# Reading the surface of an isochorismatase family protein

A lysine sits in a loop just past one of the target's strands, and in the starting design a binder aspartate forms a salt bridge with it. The target is a bacterial isochorismatase family protein, and the binder is a 70-residue miniprotein that lays strands and a helix against it.

Target sequence: MHFFERGTKGVLLHEQLKTTHSSIIIEKHFPNSFIETNLKETLDSLGVQQVIITGMMTHMCIDSTTRASKELGYQPILISDATATKALTFEAHEIPAEAVQRAFLSALETFSTVMKTADYLNGLQKNCVFTNKGKGSFALSGS

Starting binder: QTLLDEINRDTPPIGYLEYKGKKFVVLFDQPDAKKYVKSEEELKEYAKAYREVKKRTGELVERIREIINQ

Computed backbone of the complex, before any changes:
Amino acid sequence: MHFFERGTKGVLLHEQLKTTHSSIIIEKHFPNSFIETNLKETLDSLGVQQVIITGMMTHMCIDSTTRASKELGYQPILISDATATKALTFEAHEIPAEAVQRAFLSALETFSTVMKTADYLNGLQKNCVFTNKGKGSFALSGS
Amino acid sequence: QTLLDEINRDTPPIGYLEYKGKKFVVLFDQPDAKKYVKSEEELKEYAKAYREVKKRTGELVERIREIINQ
Repeated sequence: MHFFERGTKGVLLHEQLKTTHSSIIIEKHFPNSFIETNLKETLDSLGVQQVIITGMMTHMCIDSTTRASKELGYQPILISDATATKALTFEAHEIPAEAVQRAFLSALETFSTVMKTADYLNGLQKNCVFTNKGKGSFALSGS
Repeated sequence: QTLLDEINRDTPPIGYLEYKGKKFVVLFDQPDAKKYVKSEEELKEYAKAYREVKKRTGELVERIREIINQ
């Protein structure tokens, strides 16, 4: 069993969405959550294909983990409005947090699907409309 | 210091999900704030952003559950 040191953060994974809110906490050591962790083994044991990514910071852990997810064969979906970053400074020039956020989200579109919460949920909701239970047919209704 | 300890102990809701044959997970990924937040002013800003991102992640997970169960 891994010991979680005070001040150590990790990737949180909820194991049972439909019944309980139990979570898997994975201690990490680098911005890339796959390095020196059991994250890959955990996702593979669950048969996960899509990895929906939220968290902080967009320019650091989100950037590293998203790229690694794609390179490892998963399908990363980055929820742009459930991430945040900070202002950065390069050669004494401050880059505002908003500009950092936009630049990194733009770059991450090469590696992932980047979308807002509402757009993700709308796409998911469109696939849930059924006209009759137990008949095996599907139809769209107004929503 | 106490605020940082609260952030480090916090376990936001995240979810694993299977819907229409697809299996996916919601990750809430974060650094060790002590390593990457250099000042007390940055820590206060980090904590504010952290709370908002955590809230939005939890709302995403709950909305996914609602859609699946309708």

Every structure and outcome here is a prediction, with no measured affinity behind it. Each round tests a binder substitution against the reference, the best design so far, and only improvements are carried forward.

## The binder's loops and long helix

Binder Pro31, in a loop, rests against target Cys61. If Pro31Asn were made, would the binder lose grip? No, its predicted grip stays the same. Asparagine keeps that contact, touches target Met57 and hydrogen-bonds to the backbone of Met56 and Met57, to no net gain.

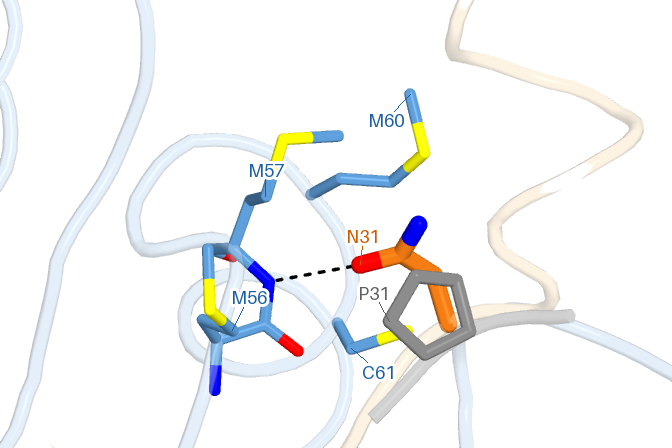
Pro31Asn beside target Met56, Met57, Met60 and Cys61, with the old side chain gray, the new one orange and target residues blue. These views use one predicted model apiece and draw its polar contacts as dashes; the description keeps to bonds found in a majority of the models.

Further along the loop, Tyr36 leans on target Met60. Before we order Tyr36Ala, does it hurt binding? No, it is predicted to be essentially neutral. The Met60 contact goes and a backbone hydrogen bond to target Lys86 appears, so the ring seems dispensable.

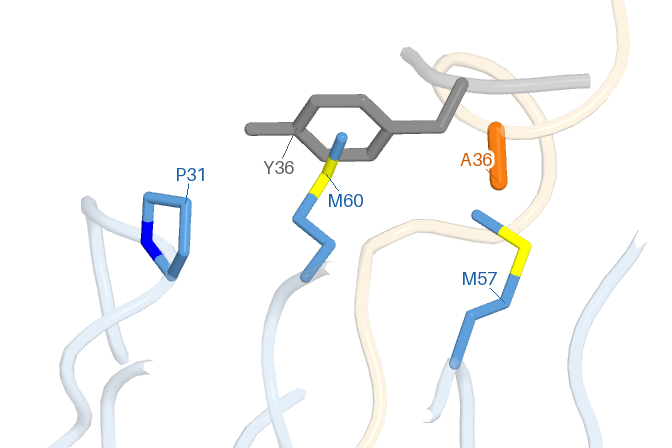
Tyr36Ala with target Pro31, Met57 and Met60.

In the binder's long second helix, Arg56 touches target Ala82 and hydrogen-bonds to the backbone of Asp81. Does Arg56Lys help or hurt? Neither, by prediction. Lysine trades the hydrogen bond for a salt bridge with Asp81, suggesting that either positive side chain serves.

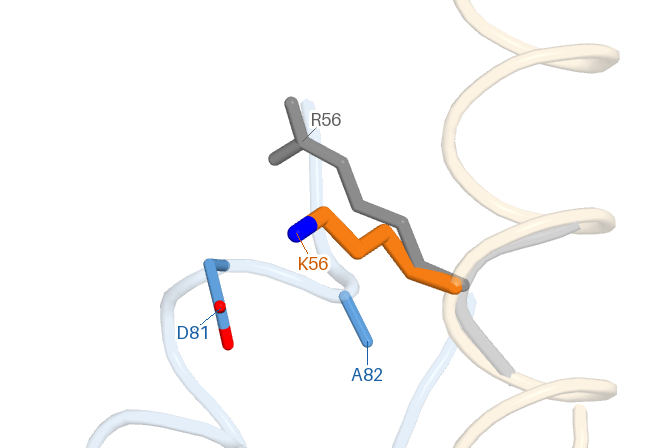
Arg56Lys with target Asp81 and Ala82.

Binder Lys34, in the loop, has no steady partner on the target. Do we keep or toss Lys34Leu? Either, as modelled binding is unaffected, so the reference stands. The binder shifts, but leucine finds no partner either.

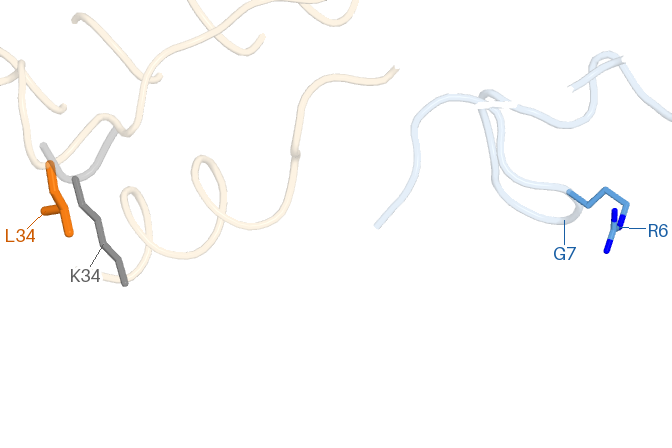
Lys34Leu with target Arg6 and Gly7.

On the long helix, Leu60 nestles against target Tyr120 and Leu121. Would Leu60Glu loosen the grip? Yes, the computed grip loosens. Glutamate touches target Ile79 and Thr117 instead, and binder Arg56 loses its hydrogen bond to Asp81. A charge probably sits poorly on this greasy surface, where it must shed water without meeting an opposite charge.

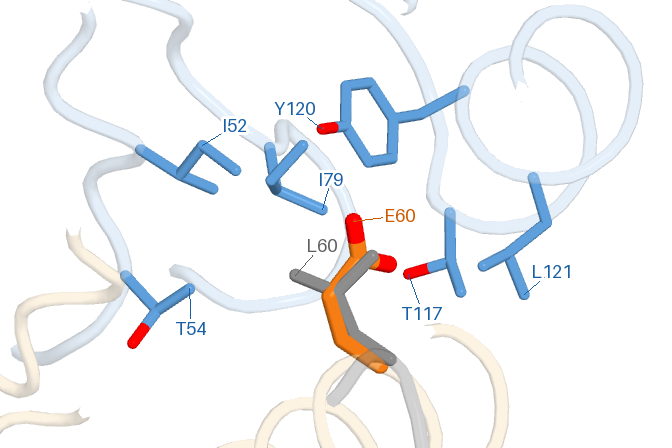
Leu60Glu among target Ile79, Thr117, Tyr120 and Leu121.

Back at the unpartnered Lys34, would ordering Lys34Gln cost us binding? No, the prediction is essentially neutral. Glutamine makes no steady contact, and the position appears indifferent to charged, greasy or polar side chains.

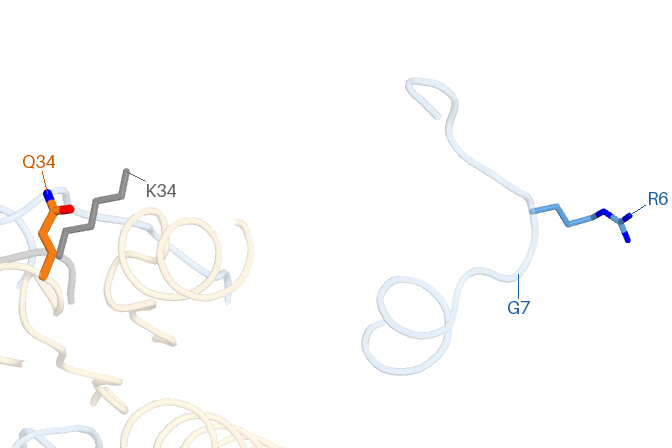
Lys34Gln with target Arg6 and Gly7.

Helical Val53 fits among target Gly55, Met56, Ala82, Thr83 and Ala84. Is Val53Asp a help or a hindrance? It hurts predicted binding. Aspartate hydrogen-bonds to the Thr83 backbone, but loses Met56 and Ala84 as the binder shifts. That bond probably cannot repay the cost of burying a charge.

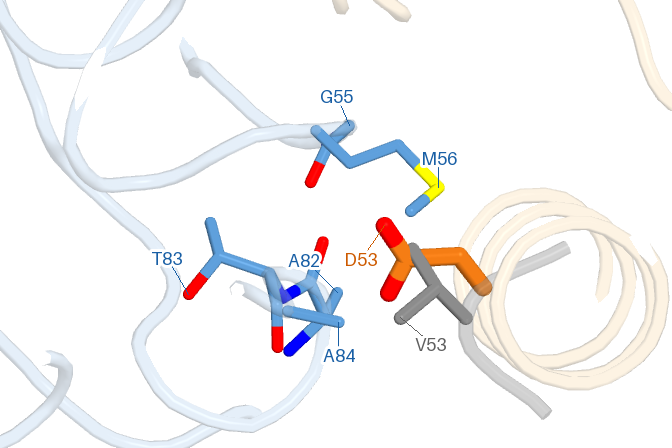
Val53Asp among target Gly55, Met56, Ala82, Thr83 and Ala84.

## The first strand and the helices

Gly15, in the binder's first strand, only grazes target His14. Is Gly15Phe one to keep or toss? Keep it: predicted binding improves, and this becomes the reference. The ring merely brushes target Ser22, while the binder resettles, gaining a backbone hydrogen bond from its Gln30 to target Lys28 and losing Leu60's contact with Tyr120. The ring's contacts do not explain the gain; perhaps replacing flexible glycine steadies the strand.

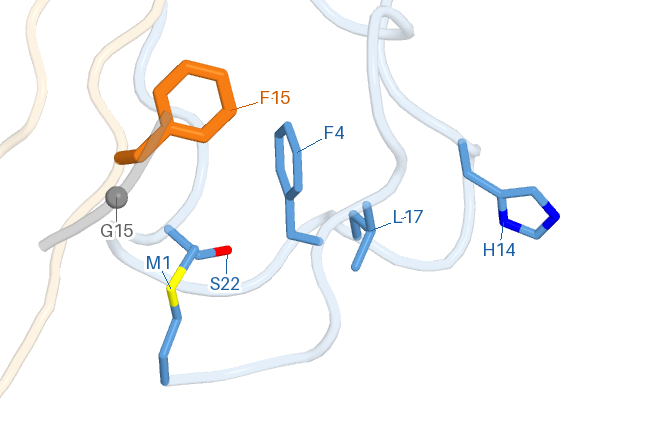
Gly15Phe with target Phe4, His14, Leu17 and Ser22.

Late in the long helix, Arg63 lies against target Leu121. If we made Arg63Glu, would the grip slacken? No, the modelled grip is unchanged. Glutamate still touches Leu121 despite a shift in pose, so the contact probably relies on the side chain's carbon stem more than its charge.

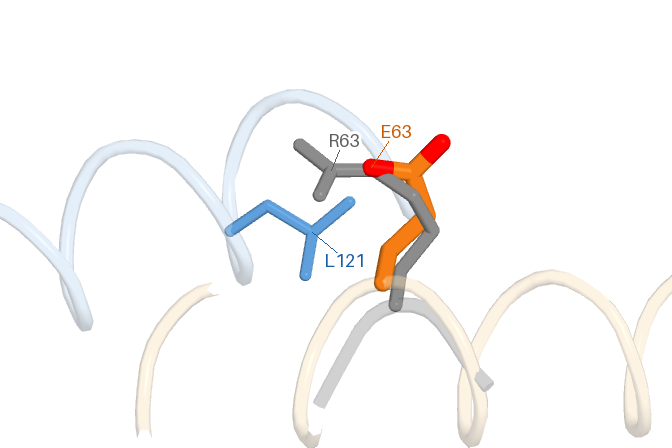
Arg63Glu with target Leu121.

Glu6, in the binder's first helix, makes no lasting target contact. Before Glu6Arg goes on the order sheet, does it do harm? No, it is expected to be neutral. The pose moves, but arginine also goes unpartnered, which may be why reversing the charge matters so little.

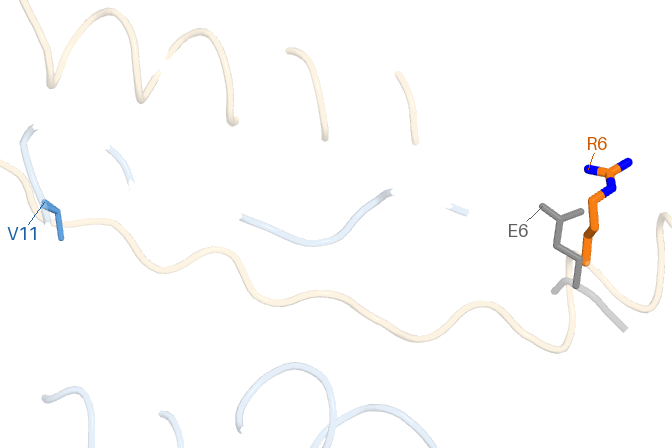
Glu6Arg with target Val11.

Does shortening that same free side chain, with Glu6Asp, help or hurt? Neither, the prediction says. Aspartate has no steady contact. Elsewhere, binder Asp10 and Pro12 gain backbone hydrogen bonds with target Lys28 and Ile26, yet new bonds evidently need not mean a better design.

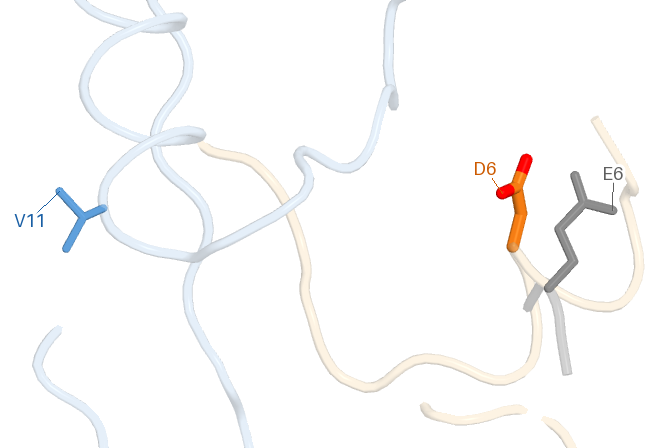
Glu6Asp with target Val11.

Pro12, in the first strand, touches target Lys28. Should we keep or toss Pro12Val? Keep it: computed binding improves, and it joins Gly15Phe in the reference. Valine contacts target Ile26, Lys28 and Ser33. Backbone hydrogen bonds link it to Ile26, binder Asp10 to Lys28, and binder Ile14 to Ile24, while Gln30's bond is lost.

Valine favors strands and has the backbone NH that proline lacks. Since some of these bonds also appeared with Glu6Asp, the gain may come from longer strand pairing together with the added side-chain contact.

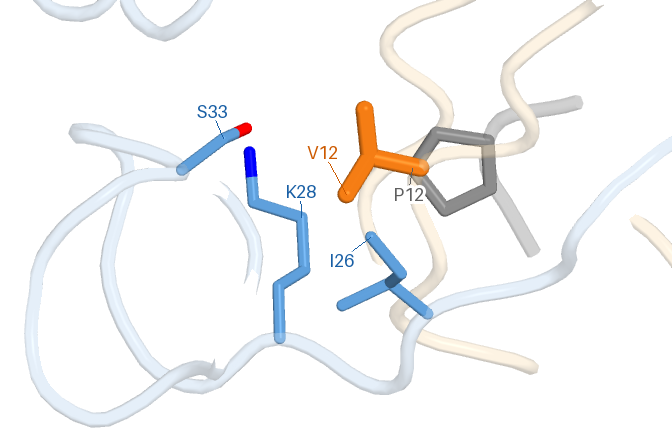
Pro12Val with target Ile26, Lys28 and Ser33.

## The binder's paired strands and their surroundings

Asp29, in the second strand, makes the salt bridge to target Lys28, hydrogen-bonds to Ser33 and Thr65, and touches Cys61. Would Asp29Trp cost the binder its grip? Yes, the predicted grip loosens greatly. Tryptophan retains the hydrogen bonds and reaches target Ile53 and Ile62, but loses the salt bridge, and binder Val12 parts from the side chains of Ile26 and Ser33. Binder Asp10 now pairs with Lys28, without rescuing the design. Lost charge and added bulk probably both matter.

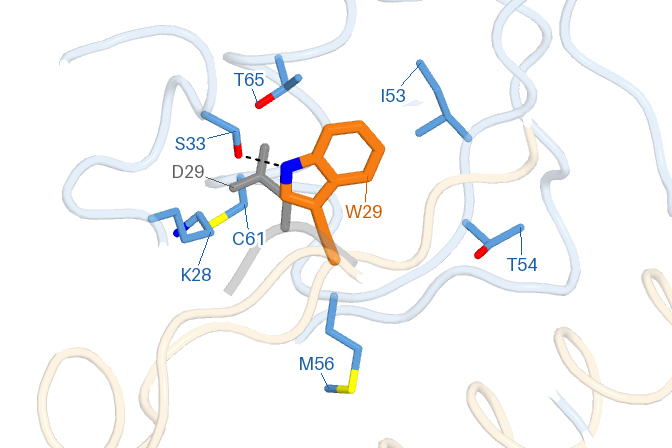
Asp29Trp among target Lys28, Ser33, Ile53, Cys61 and Thr65.

Tyr19, in the first strand, meets target Leu124. Before ordering Tyr19Phe, should we fear for binding? No, it is modelled as neutral. Phenylalanine holds Leu124 and adds Cys128, suggesting that the hydroxyl contributes little.

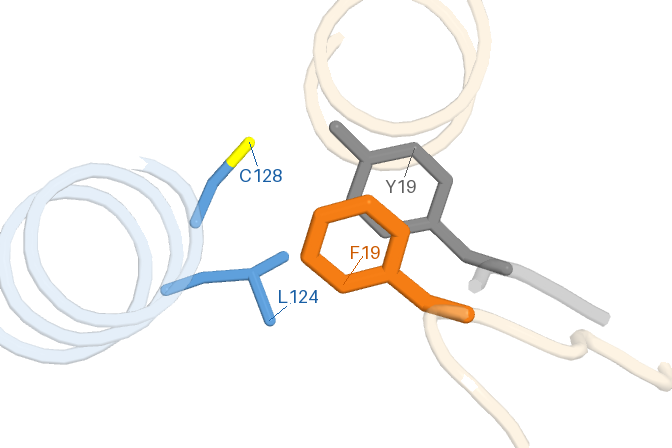
Tyr19Phe with target Leu124 and Cys128.

In the second strand, Lys23 rests on target Gly47. Does Lys23Arg help or hurt? Neither, in the computed comparison. Arginine also reaches target Val48, but one long, positive side chain seems as good as the other.

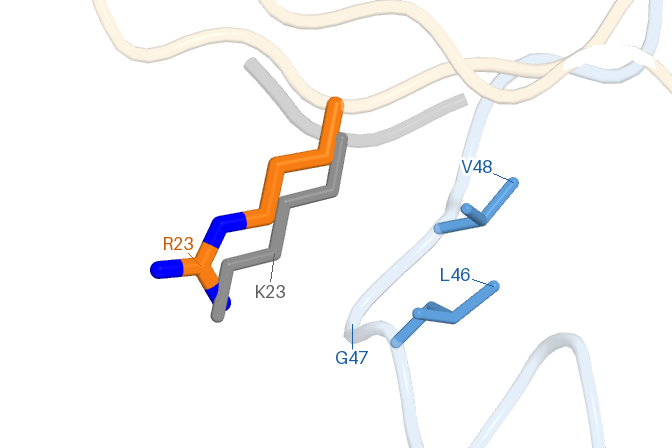
Lys23Arg with target Leu46, Gly47 and Val48.

Val25 tucks against target Leu43, Val48 and Val51, while its backbone pairs with Gln50 and Ile52. Do we keep or toss Val25Tyr? Toss it: predicted binding is far worse. Tyrosine reaches target Leu46 but loses Val51 and the Gln50 backbone bond, and binder Tyr16 and Tyr19 lose contacts too. The ring is probably too large for this hollow and disturbs the pairing.

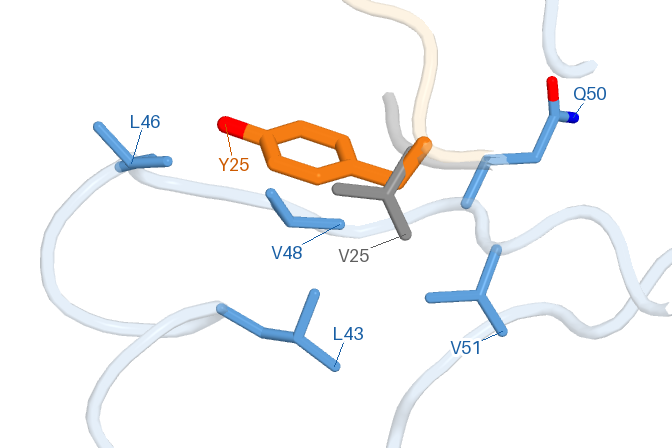
Val25Tyr among target Leu43, Leu46, Val48, Gln50 and Val51.

Tyr16, in the first strand, covers target Leu46 and Val48. If Tyr16Phe were made, would the hold weaken? No, it is predicted to stay the same. Phenylalanine keeps both and adds target Ser22, so the ring apparently suffices for these greasy partners.

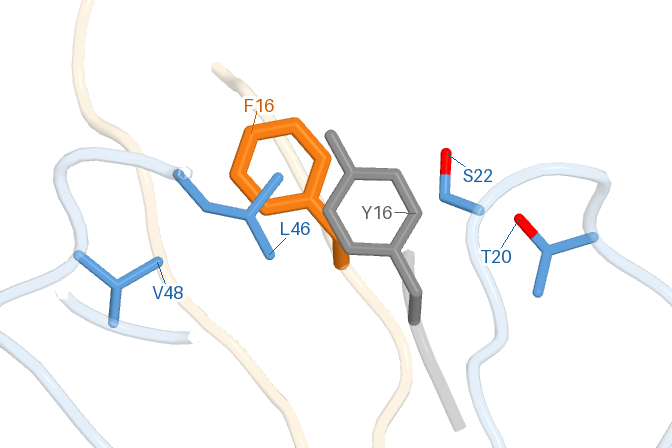
Tyr16Phe with target Ser22, Leu46 and Val48.

## Around target His21

Arg65, on the long helix, touches target His21 and hydrogen-bonds to its backbone. Before we order Arg65Phe, does binding suffer? No, the expected effect is essentially neutral. Phenylalanine gives up the bond but lies against His21 and target Leu17, plausibly an even trade.

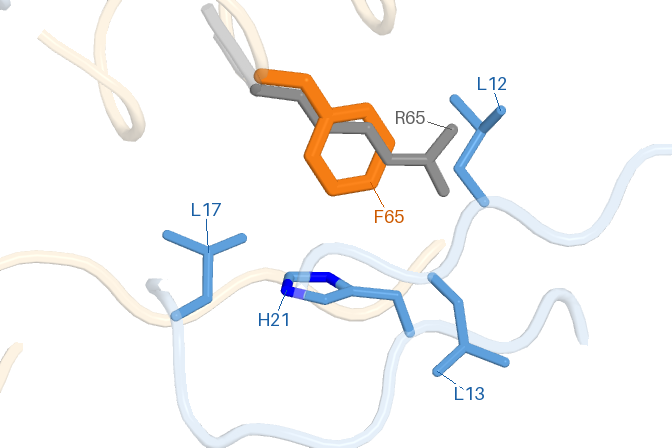
Arg65Phe with target Leu17 and His21.

The binder's own Leu17, in the first strand, has no steady target contact in the reference. Does Leu17Tyr help or hurt? Neither, as modelled. Tyrosine finds no partner, and small gains and losses elsewhere, including binder Arg65's lost contact with His21, seem to cancel.

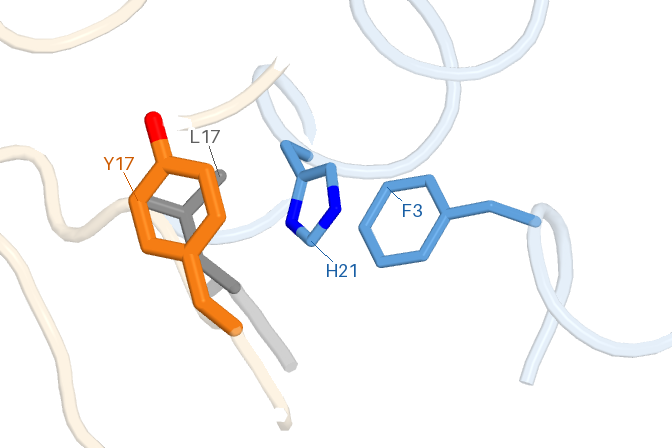
Leu17Tyr with target Phe3 and His21.

## The whole interface

The best design is Pro12Val + Gly15Phe, predicted to bind far better than the start, with a confidently modelled interface.

Its sequence: QTLLDEINRDTVPIFYLEYKGKKFVVLFDQPDAKKYVKSEEELKEYAKAYREVKKRTGELVERIREIINQ

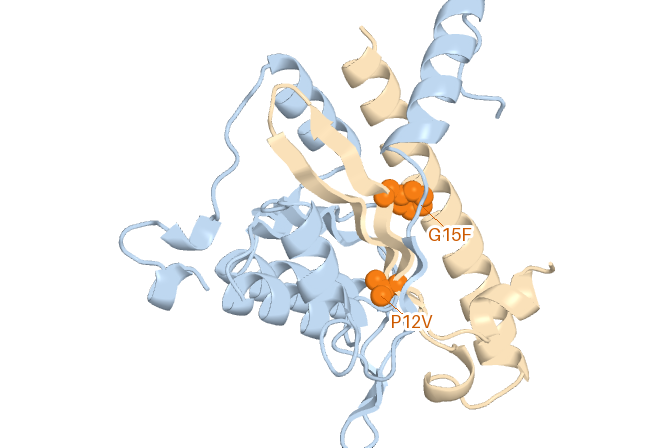
The final complex, with the target pale blue, the binder pale orange and the side chains that differ from the start as orange spheres.

What does this target want? The predictions favor backbone pairing along two stretches: binder positions 10 to 14 with target Ile24 to Lys28, and positions 25 to 29 with target Gln50 to Met56. In the first strand, they prefer valine to proline at 12 and phenylalanine to glycine at 15, though the reason at 15 is uncertain.

They favor a compact hydrophobic side chain at 25, against target Leu43, Val48 and Val51, and a small acidic one at 29, facing Lys28, Ser33 and Thr65. The long helix does best with nonpolar side chains at 53, beside target Met56 and Ala84, and at 60, beside Leu121. Either aromatic ring tried serves at 16 and 19, and either positive side chain at 23 and 56, while 6, 17, 31, 34, 36, 63 and 65 tolerate the changes tested.

The predictions argue against large rings at 25 and 29, against acids at 53 and 60, and against judging a substitution by its new contacts alone.